Design review of a minibinder against a Gemmatimonadota thioesterase domain-containing protein

The target was a thioesterase domain-containing protein from Gemmatimonadota, possibly a single domain of the full protein. The site was a surface of beta strands and neighbouring loops, with a mix of hydrophobic, polar and charged side chains.

Target sequence: MSLSDRILPKLSPGELEEFEVEWNAHPGMRHMGAQLDLSSPGVVRTVVDPILPEHRGGLGTDAVNGAVIAGLFDLVIGLSGYLQTAGRRAGVAQLSIQFLRPVLGDRFEVIGRPVRAGKTLVFATAELLDERGIPCARCDGIVAVAGGDVGAGPAF

Starting minibinder, 68 residues: SLILSPEIFRQNKDEENIREILYAIVSHILKNSGFSKKIIEDLVDEMLEDVKEDPEEAVEFFKRFLSN

Predicted structure:
């Protein structure tokens, strides 16, 4: 996708950099063994490098566990939506995940972006790429934005 | 389901019929996830502008999210 087709975040470049630093400092990111990368505006990238034993499945395979993949899609889709909200609260309403190939090797990344940013719903898509750049999973998602409309204040 | 093409929107002069089609598309995409009728109708209003502005892009979007 070209830069001209991107939906850009609702944060200034300085705010986006601060957000990245603060997000990467959250204990949850360390728990997931992942690092957020917002250096390409309009793209939410998370990197798992290295893949740790706790990421791998216990069902007779060394592939990355589907629950780990789903959690990273929740993060990437959610942030793709949140960055469209100008600071309003947001929550993931739907994730639709396709697991295409086992994730093997030593690192992977999950890359997402908004595809349509409306007033109350942001539609986003994401892909998991292994270390060879092969798509191993895809996700489409819907992010609900807490109300802040003029004359409307919906309760979640 | 029915084959979606840009021509459904480009050739249709009946806005009420277009709104009915969009309401069905939106309702399916949202899978009745507890969204209010108002939110669905607001999204239909937004998508009505999308199909007027660029029906090819709008149909690609619908196909992506309907496939889920």
């Amino acid at each position: 996708m070209s830069l001209s087709d991107r939906i850009l975040p609702k944060l200034s470049p300085g705010e986006l950099e601060e957000f990245e630093v603060e997000w990467n400092a959250h204990p949850g990111m360390r728990h997931m063994g992942a690092q957020l990368d917002l250096s390409s505006p309009g793209v939410v990238r998370t990197v798992v490098d290295p893949i740790l034993p706790e990421h791998r499945g216990g069902l007779g395979t060394d592939a990355v566990n589907g629950a780990v993949i789903a959690g990273l899609f929740d993060l990437v889709i959610g942030l793709s939506g949140y960055l469209q909200t100008a600071g309003r609260r947001a929550g993931v309403a739907q994730l639709s995940i396709q697991f295409l190939r086992p994730v093997l090797g030593d690192r992977f990344e999950v890359i997402g972006r908004p595809v349509r940013a409306g007033k109350t719903l942001v539609f986003a898509t994401a892909e998991l790429l292994d270390e060879r750049g092969i798509p191993c999973a895809r996700c489409d998602g819907i992010v609900a934005v807490a109300g802040g409309d003029v004359g409307a204040g919906p309760a979640f | 389901s029915l084959i979606l093409s840009p021509e459904i929107f480009r050739q249709n002069k009946d806005e009420e019929n277009i709104r009915e089609i969009l309401y069905a598309i939106v309702s399916h995409i949202l899978k009745n996830s507890g969204f209010s009728k108002k939110i669905i109708e607001d999204l239909v209003d937004e998508m009505l502008e999308d199909v007027k502005e660029d029906p090819e892009e709008a149909v690609e979007f619908f196909k992506r999210f309907l496939s889920n």

Every structure here was computed, and every effect reflects a model's rating of the predicted interface rather than a measurement.

In the starting binder, L30 of helix 2 lay against target L121, and the following loop brought S33 to target Q94 and F35 to target A93, L121 and A144. Helix 3 faced target R116, K119 and F123. Helix 4 and the C-terminus covered target S96, V115, R116, F123 and D140. Each mutant was made from, and compared with, the working design, meaning the best sequence up to that point.

1. L43Y+F61Q scored far below the starting design. Binder L43, in helix 3, had rested on target F123, while binder F61, in helix 4, had covered target V115, R116 and F123. The model could not place the mutant with confidence. Adding polar groups over this largely hydrophobic patch was a plausible cause, although the substitutions were not tested separately.

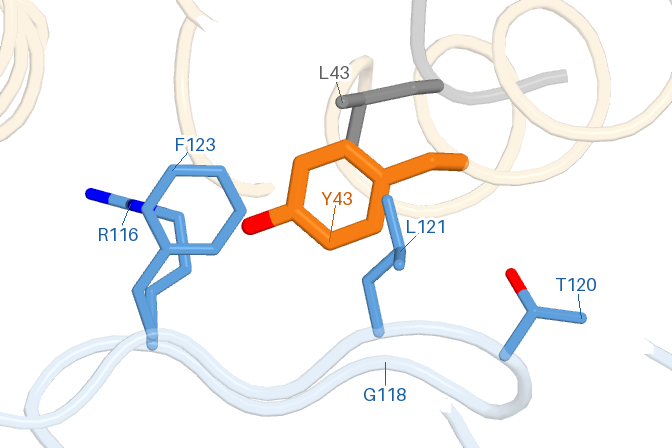
L43Y is shown near target R116, L121 and F123, with the old side chain in gray, the new one in orange and target residues in blue. Throughout, dashed lines are the polar contacts of just the one model drawn; the text counts only contacts that most of the models share.

2. F35R greatly reduced predicted binding. The phenylalanine in the binder's loop had sat against target A93, L121 and A144. Arginine instead reached target D149 and hydrogen-bonded to its backbone, and binder S33 lost its hydrogen bond to target Q94. New packing by binder L30 and I39 did not compensate, suggesting that a charged side chain was a poor match for the nonpolar surface.

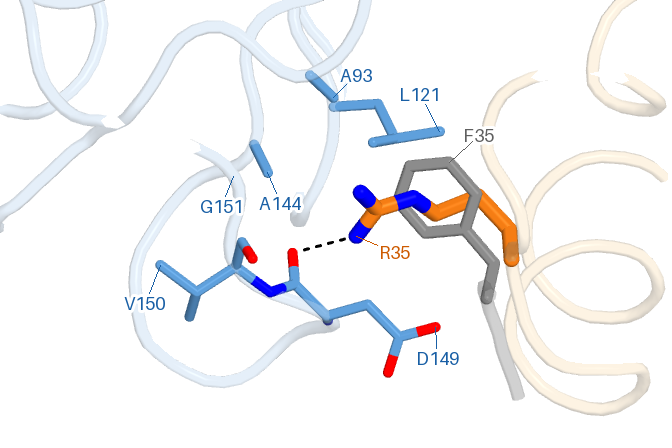
F35R is shown with target A93, L121, A144 and D149.

3. D50E+R64T was much less likely to bind, by the model. In binder helix 3, glutamate kept the salt bridge that D50 had made with target R116. In helix 4, R64 had lain against target D140, close to the like charge of target R113, whereas threonine only grazed target T125 and D140. Binder N68 also lost its hydrogen bond to target D140. Any relief of charge repulsion was apparently outweighed, though either substitution could have been responsible.

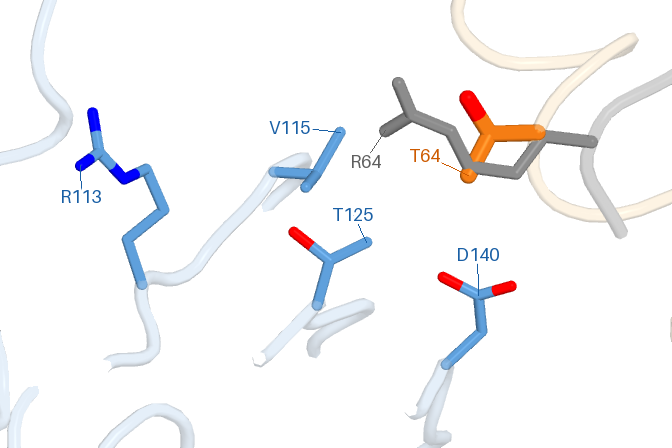
R64T is shown with target R113, V115, T125 and D140.

4. With D50S, predicted affinity decreased sharply. The salt bridge to target R116 gave way to a marginal contact, and the binder shifted. Binder D42 engaged target T120 and L121, while binder L30 and F35 left L121 and binder S33 lost its hydrogen bond to target Q94. The aspartate's charge therefore appeared to help position the whole binder.

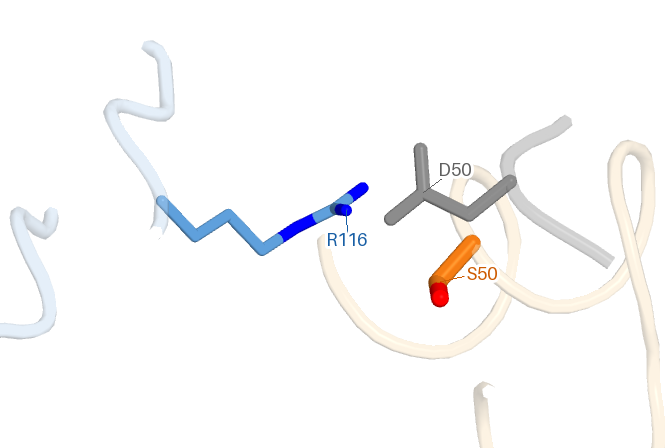
D50S is shown beside target R116.

5. I39D+R64F scored far below the working design. Binder I39, in helix 3, had only brushed target T120 and L121, and binder R64 had leaned on target D140. No reliable complex was predicted, so there were no new contacts to read. A carboxylate beside a leucine and an aromatic ring beside an aspartate were both plausible mismatches.

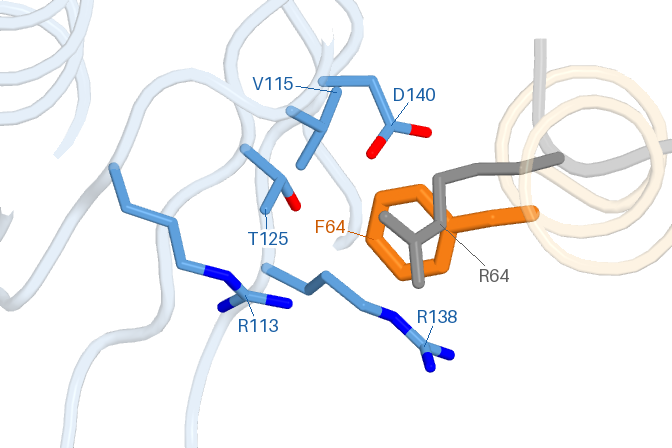
R64F is shown with target R113, T125, R138 and D140.

6. F35L+D50E strongly reduced predicted binding. Leucine in the binder's loop still reached target L121 but no longer packed against target A93 or A144, and glutamate preserved the salt bridge to target R116. The hydrogen bonds from binder S33 to target Q94 and from binder N68 to target D140 disappeared, although binder I39 gained contact with target L121. These conservative changes may have disturbed the fit at both ends of the interface.

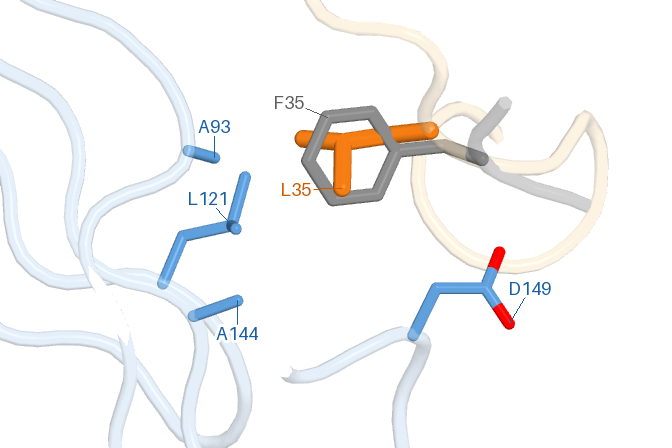
F35L is shown with target A93, L121, A144 and D149.

7. D50F made the design much less likely to bind, by the model. It removed the helix 3 carboxylate that had paired with target R116, and the binder's placement became uncertain. An aromatic ring can stack against arginine, but here that seemed to be no replacement for a negative charge.

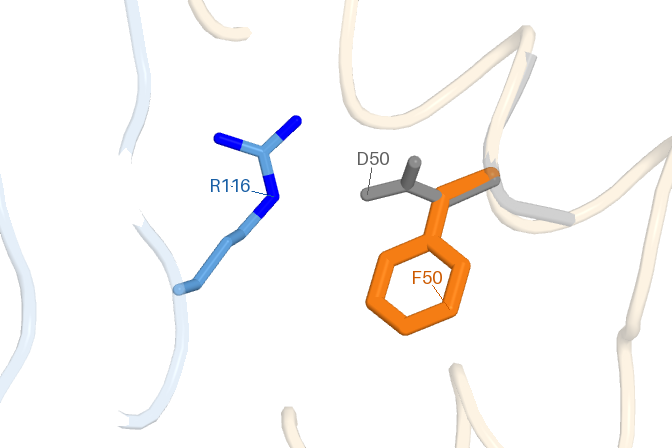
D50F is shown beside target R116, with the mutant laid onto the working design's pose.

8. F61I+F65M scored below the working design. In binder helix 4, F61 had contacted target V115, R116 and F123, whereas isoleucine met target L3 and R116. Methionine kept the contact of binder F65 with target F123 but exchanged target D140 for R116. Binder L30 moved from target L121 to F123, and binder N68 lost its packing against target S96. Removing both rings may have left the strands less well covered.

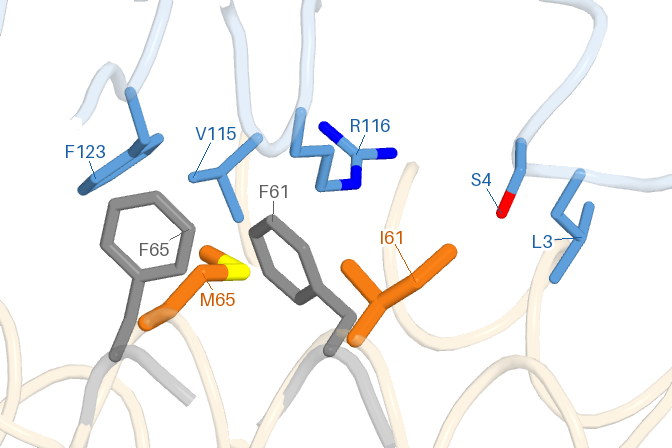
F61I+F65M is shown with target L3, V115, R116 and F123, with the old binder laid onto the new pose.

9. Predicted affinity decreased with D50E+R64K. Glutamate again paired with target R116, while lysine stayed against target D140 and formed a salt bridge with it. Binder I39 also gained contact with target G148. These favorable-looking contacts did not explain the result. All three mutants containing D50E had scored lower, which cast suspicion on the longer acid, but it was never tested alone.

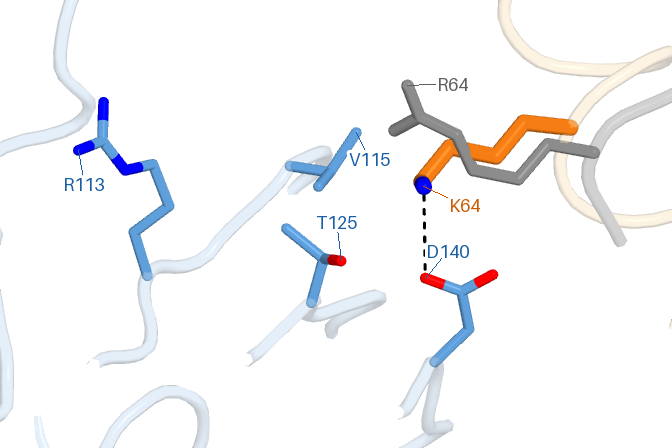
R64K is shown with target R113, V115, T125 and D140.

10. E46P greatly reduced predicted binding. Binder E46, in helix 3, had formed a salt bridge with target R116 and a hydrogen bond to the backbone of target K119. The mutant yielded no trustworthy binding arrangement. Proline could supply neither interaction and tends to break helices, so lost contacts and a distorted backbone were both possible causes.

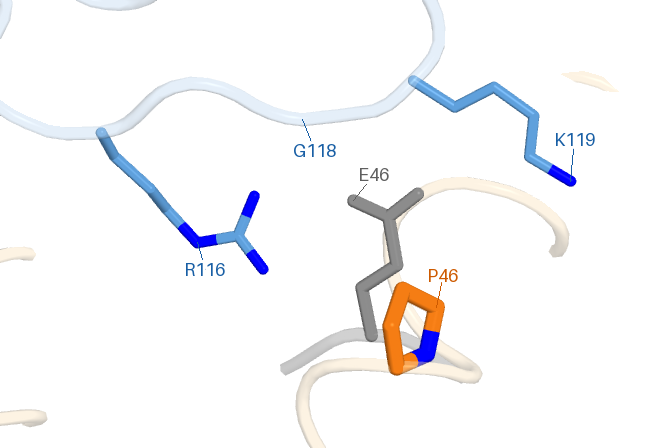
E46P is shown with target R116, G118 and K119, with the mutant laid onto the working design's pose.

11. L43V improved predicted binding, and this mutant became the working design. Leucine in binder helix 3 had rested on target F123, whereas valine lay against target L121, and binder M47 took up contact with F123. Binder L30 also reached target I142, and binder E46 gained a backbone hydrogen bond with target R116. The smaller hydrophobic side chain probably let the helix settle more snugly against the site.

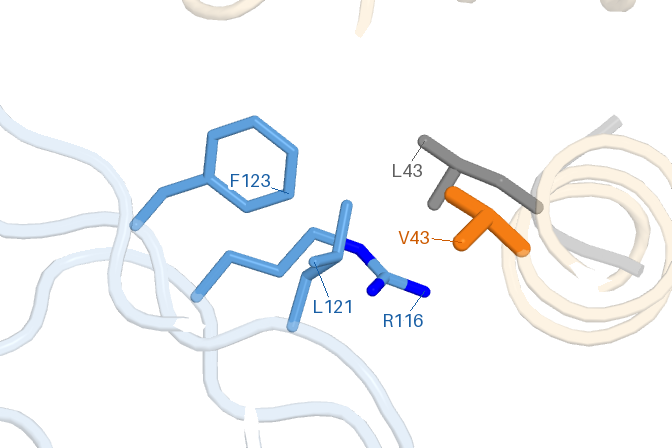
L43V is shown with target R116, L121 and F123.

12. D50K+F61L scored far below the new working design. Binder D50 had paired with target R116, and binder F61 had covered target V115, R116 and F123. The model found no convincing placement for the mutant. Putting a positive charge opposite the arginine was the likelier problem, given the earlier single substitutions at position 50, but a contribution from leucine could not be excluded.

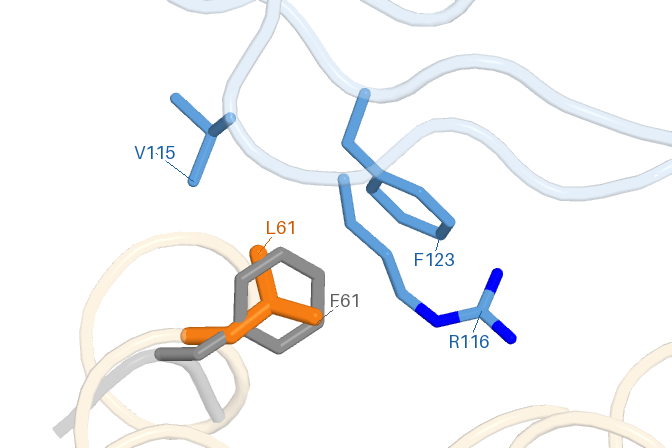
F61L is shown with target V115, R116 and F123.

13. N68T was less likely to bind, by the model. In the working design, the binder's C-terminal asparagine hydrogen-bonded to target S96 and D140. Threonine still touched both residues but made neither bond. Its shorter, branched side chain probably could not put a polar group where the amide had been.

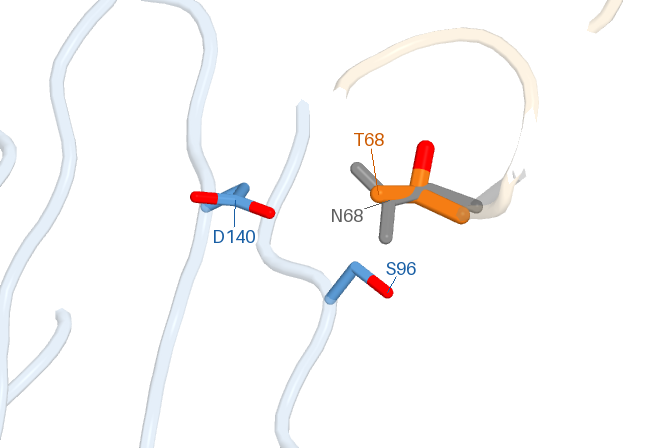
N68T is shown with target S96 and D140.

14. With R64F alone, predicted affinity decreased steeply. In the working design, binder R64 hydrogen-bonded to target T125 and formed a salt bridge with target D140. Phenylalanine kept the packing against both but lost the polar interactions. Farther away, binder E46 lost its salt bridge and backbone hydrogen bond with target R116, and binder I29 lost a backbone hydrogen bond with target Q94. Filling the space at this polar spot was apparently not enough.

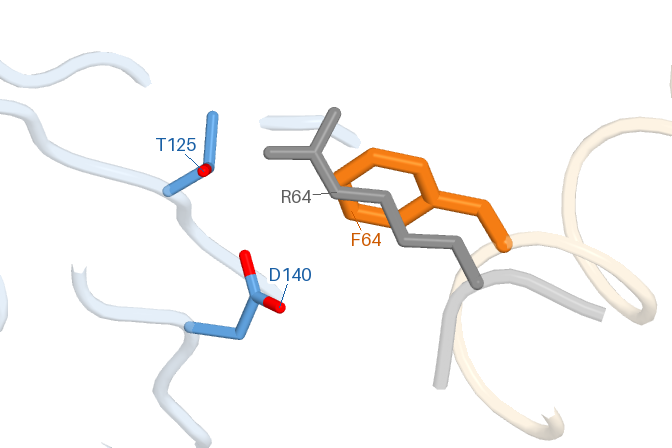
R64F is shown with target T125 and D140.

15. F35M+F61I scored above the working design, and both substitutions were carried forward with L43V. Methionine only skimmed target A93, L121 and A144, where the ring had packed, and isoleucine kept target R116 while giving up V115 and F123. The gains lay in binder helix 3: V43 met target T120, and E46 packed against target K119 and hydrogen-bonded to the backbone of T120. Less bulk on either side may have let this helix approach the target loop. Neither substitution could be credited alone, and F61I had earlier accompanied a decrease when paired with F65M.

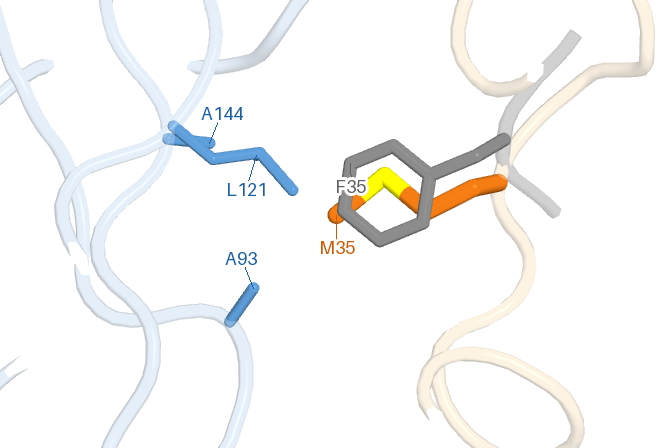
F35M is shown with target A93, L121 and A144.

16. D42N left predicted binding essentially unchanged and was not carried forward. At this position in binder helix 3, aspartate and asparagine both made only glancing contact with target T120. Unlike binder D50, this acid had no charged partner on the target, which probably explained why neutralizing it mattered so little.

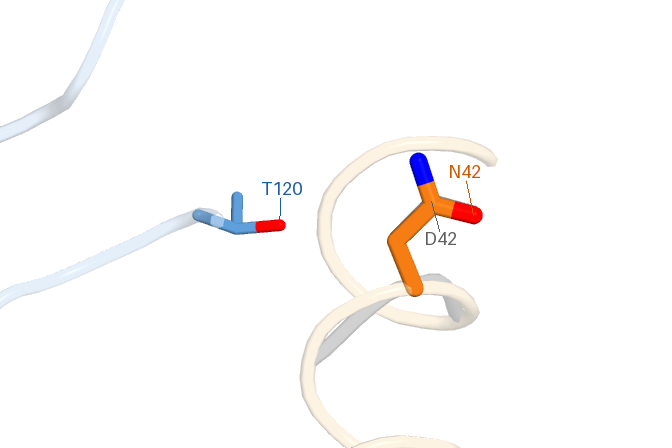
D42N is shown beside target T120.

17. L30Y sharply reduced predicted binding. Binder L30, in helix 2, had sat against target L121, and with tyrosine there the model could not settle on a complex. The larger ring and its hydroxyl may have been hard to accommodate in this hydrophobic part of the interface.

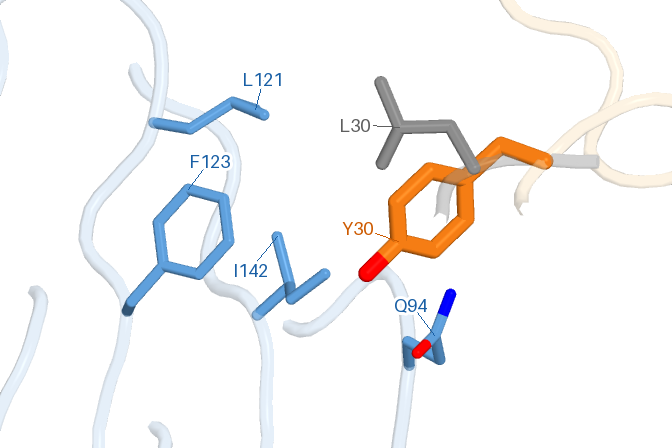
L30Y is shown with target Q94, L121, F123 and I142, with the mutant laid onto the working design's pose.

The best design overall was mutant 15, which carried F35M+L43V+F61I. It scored above the starting design, and its interface was predicted with confidence.

Final sequence: SLILSPEIFRQNKDEENIREILYAIVSHILKNSGMSKKIIEDVVDEMLEDVKEDPEEAVEIFKRFLSN

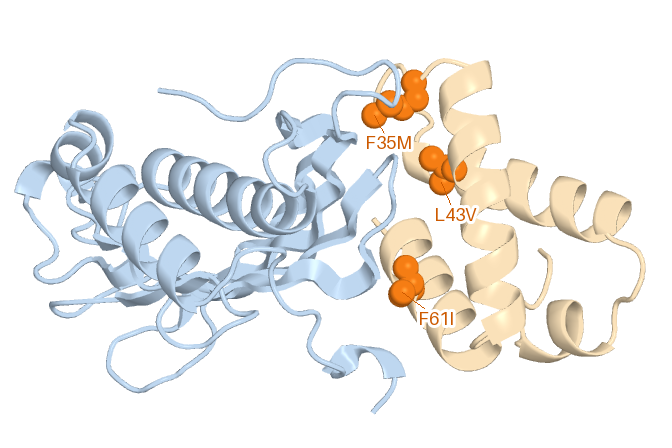
The whole final complex is shown with the target in pale blue, the binder in pale orange and the side chains of F35M+L43V+F61I as orange spheres.

For this target, the predictions favored a hydrophobic center bordered by well-matched polar groups. Binder L30 and V43 covered target L121, while binder I29, M47 and F65 covered target F123, with F65 extending to target V115 and I142. Moderately sized nonpolar side chains were preferred at several binder positions: leucine at 30, valine at 43, and methionine at 35 together with isoleucine at 61. The ring at 65 seemed worth keeping, although it was never changed alone.

Around that center, the predictions favored binder E46 and D50 as acidic partners for target R116, with E46 also bonding to the target loop at K119 and T120. They favored arginine at binder position 64 for target T125 and D140, and asparagine at 68 for target S96 and D140. Binder S33 retained its hydrogen bond to target Q94, and binder position 42 tolerated a neutral amide. The changes to avoid in the binder, by the model, were loss of the negative charge at 50, proline at 46, arginine at 35, tyrosine at 30, phenylalanine at 64 and threonine at 68.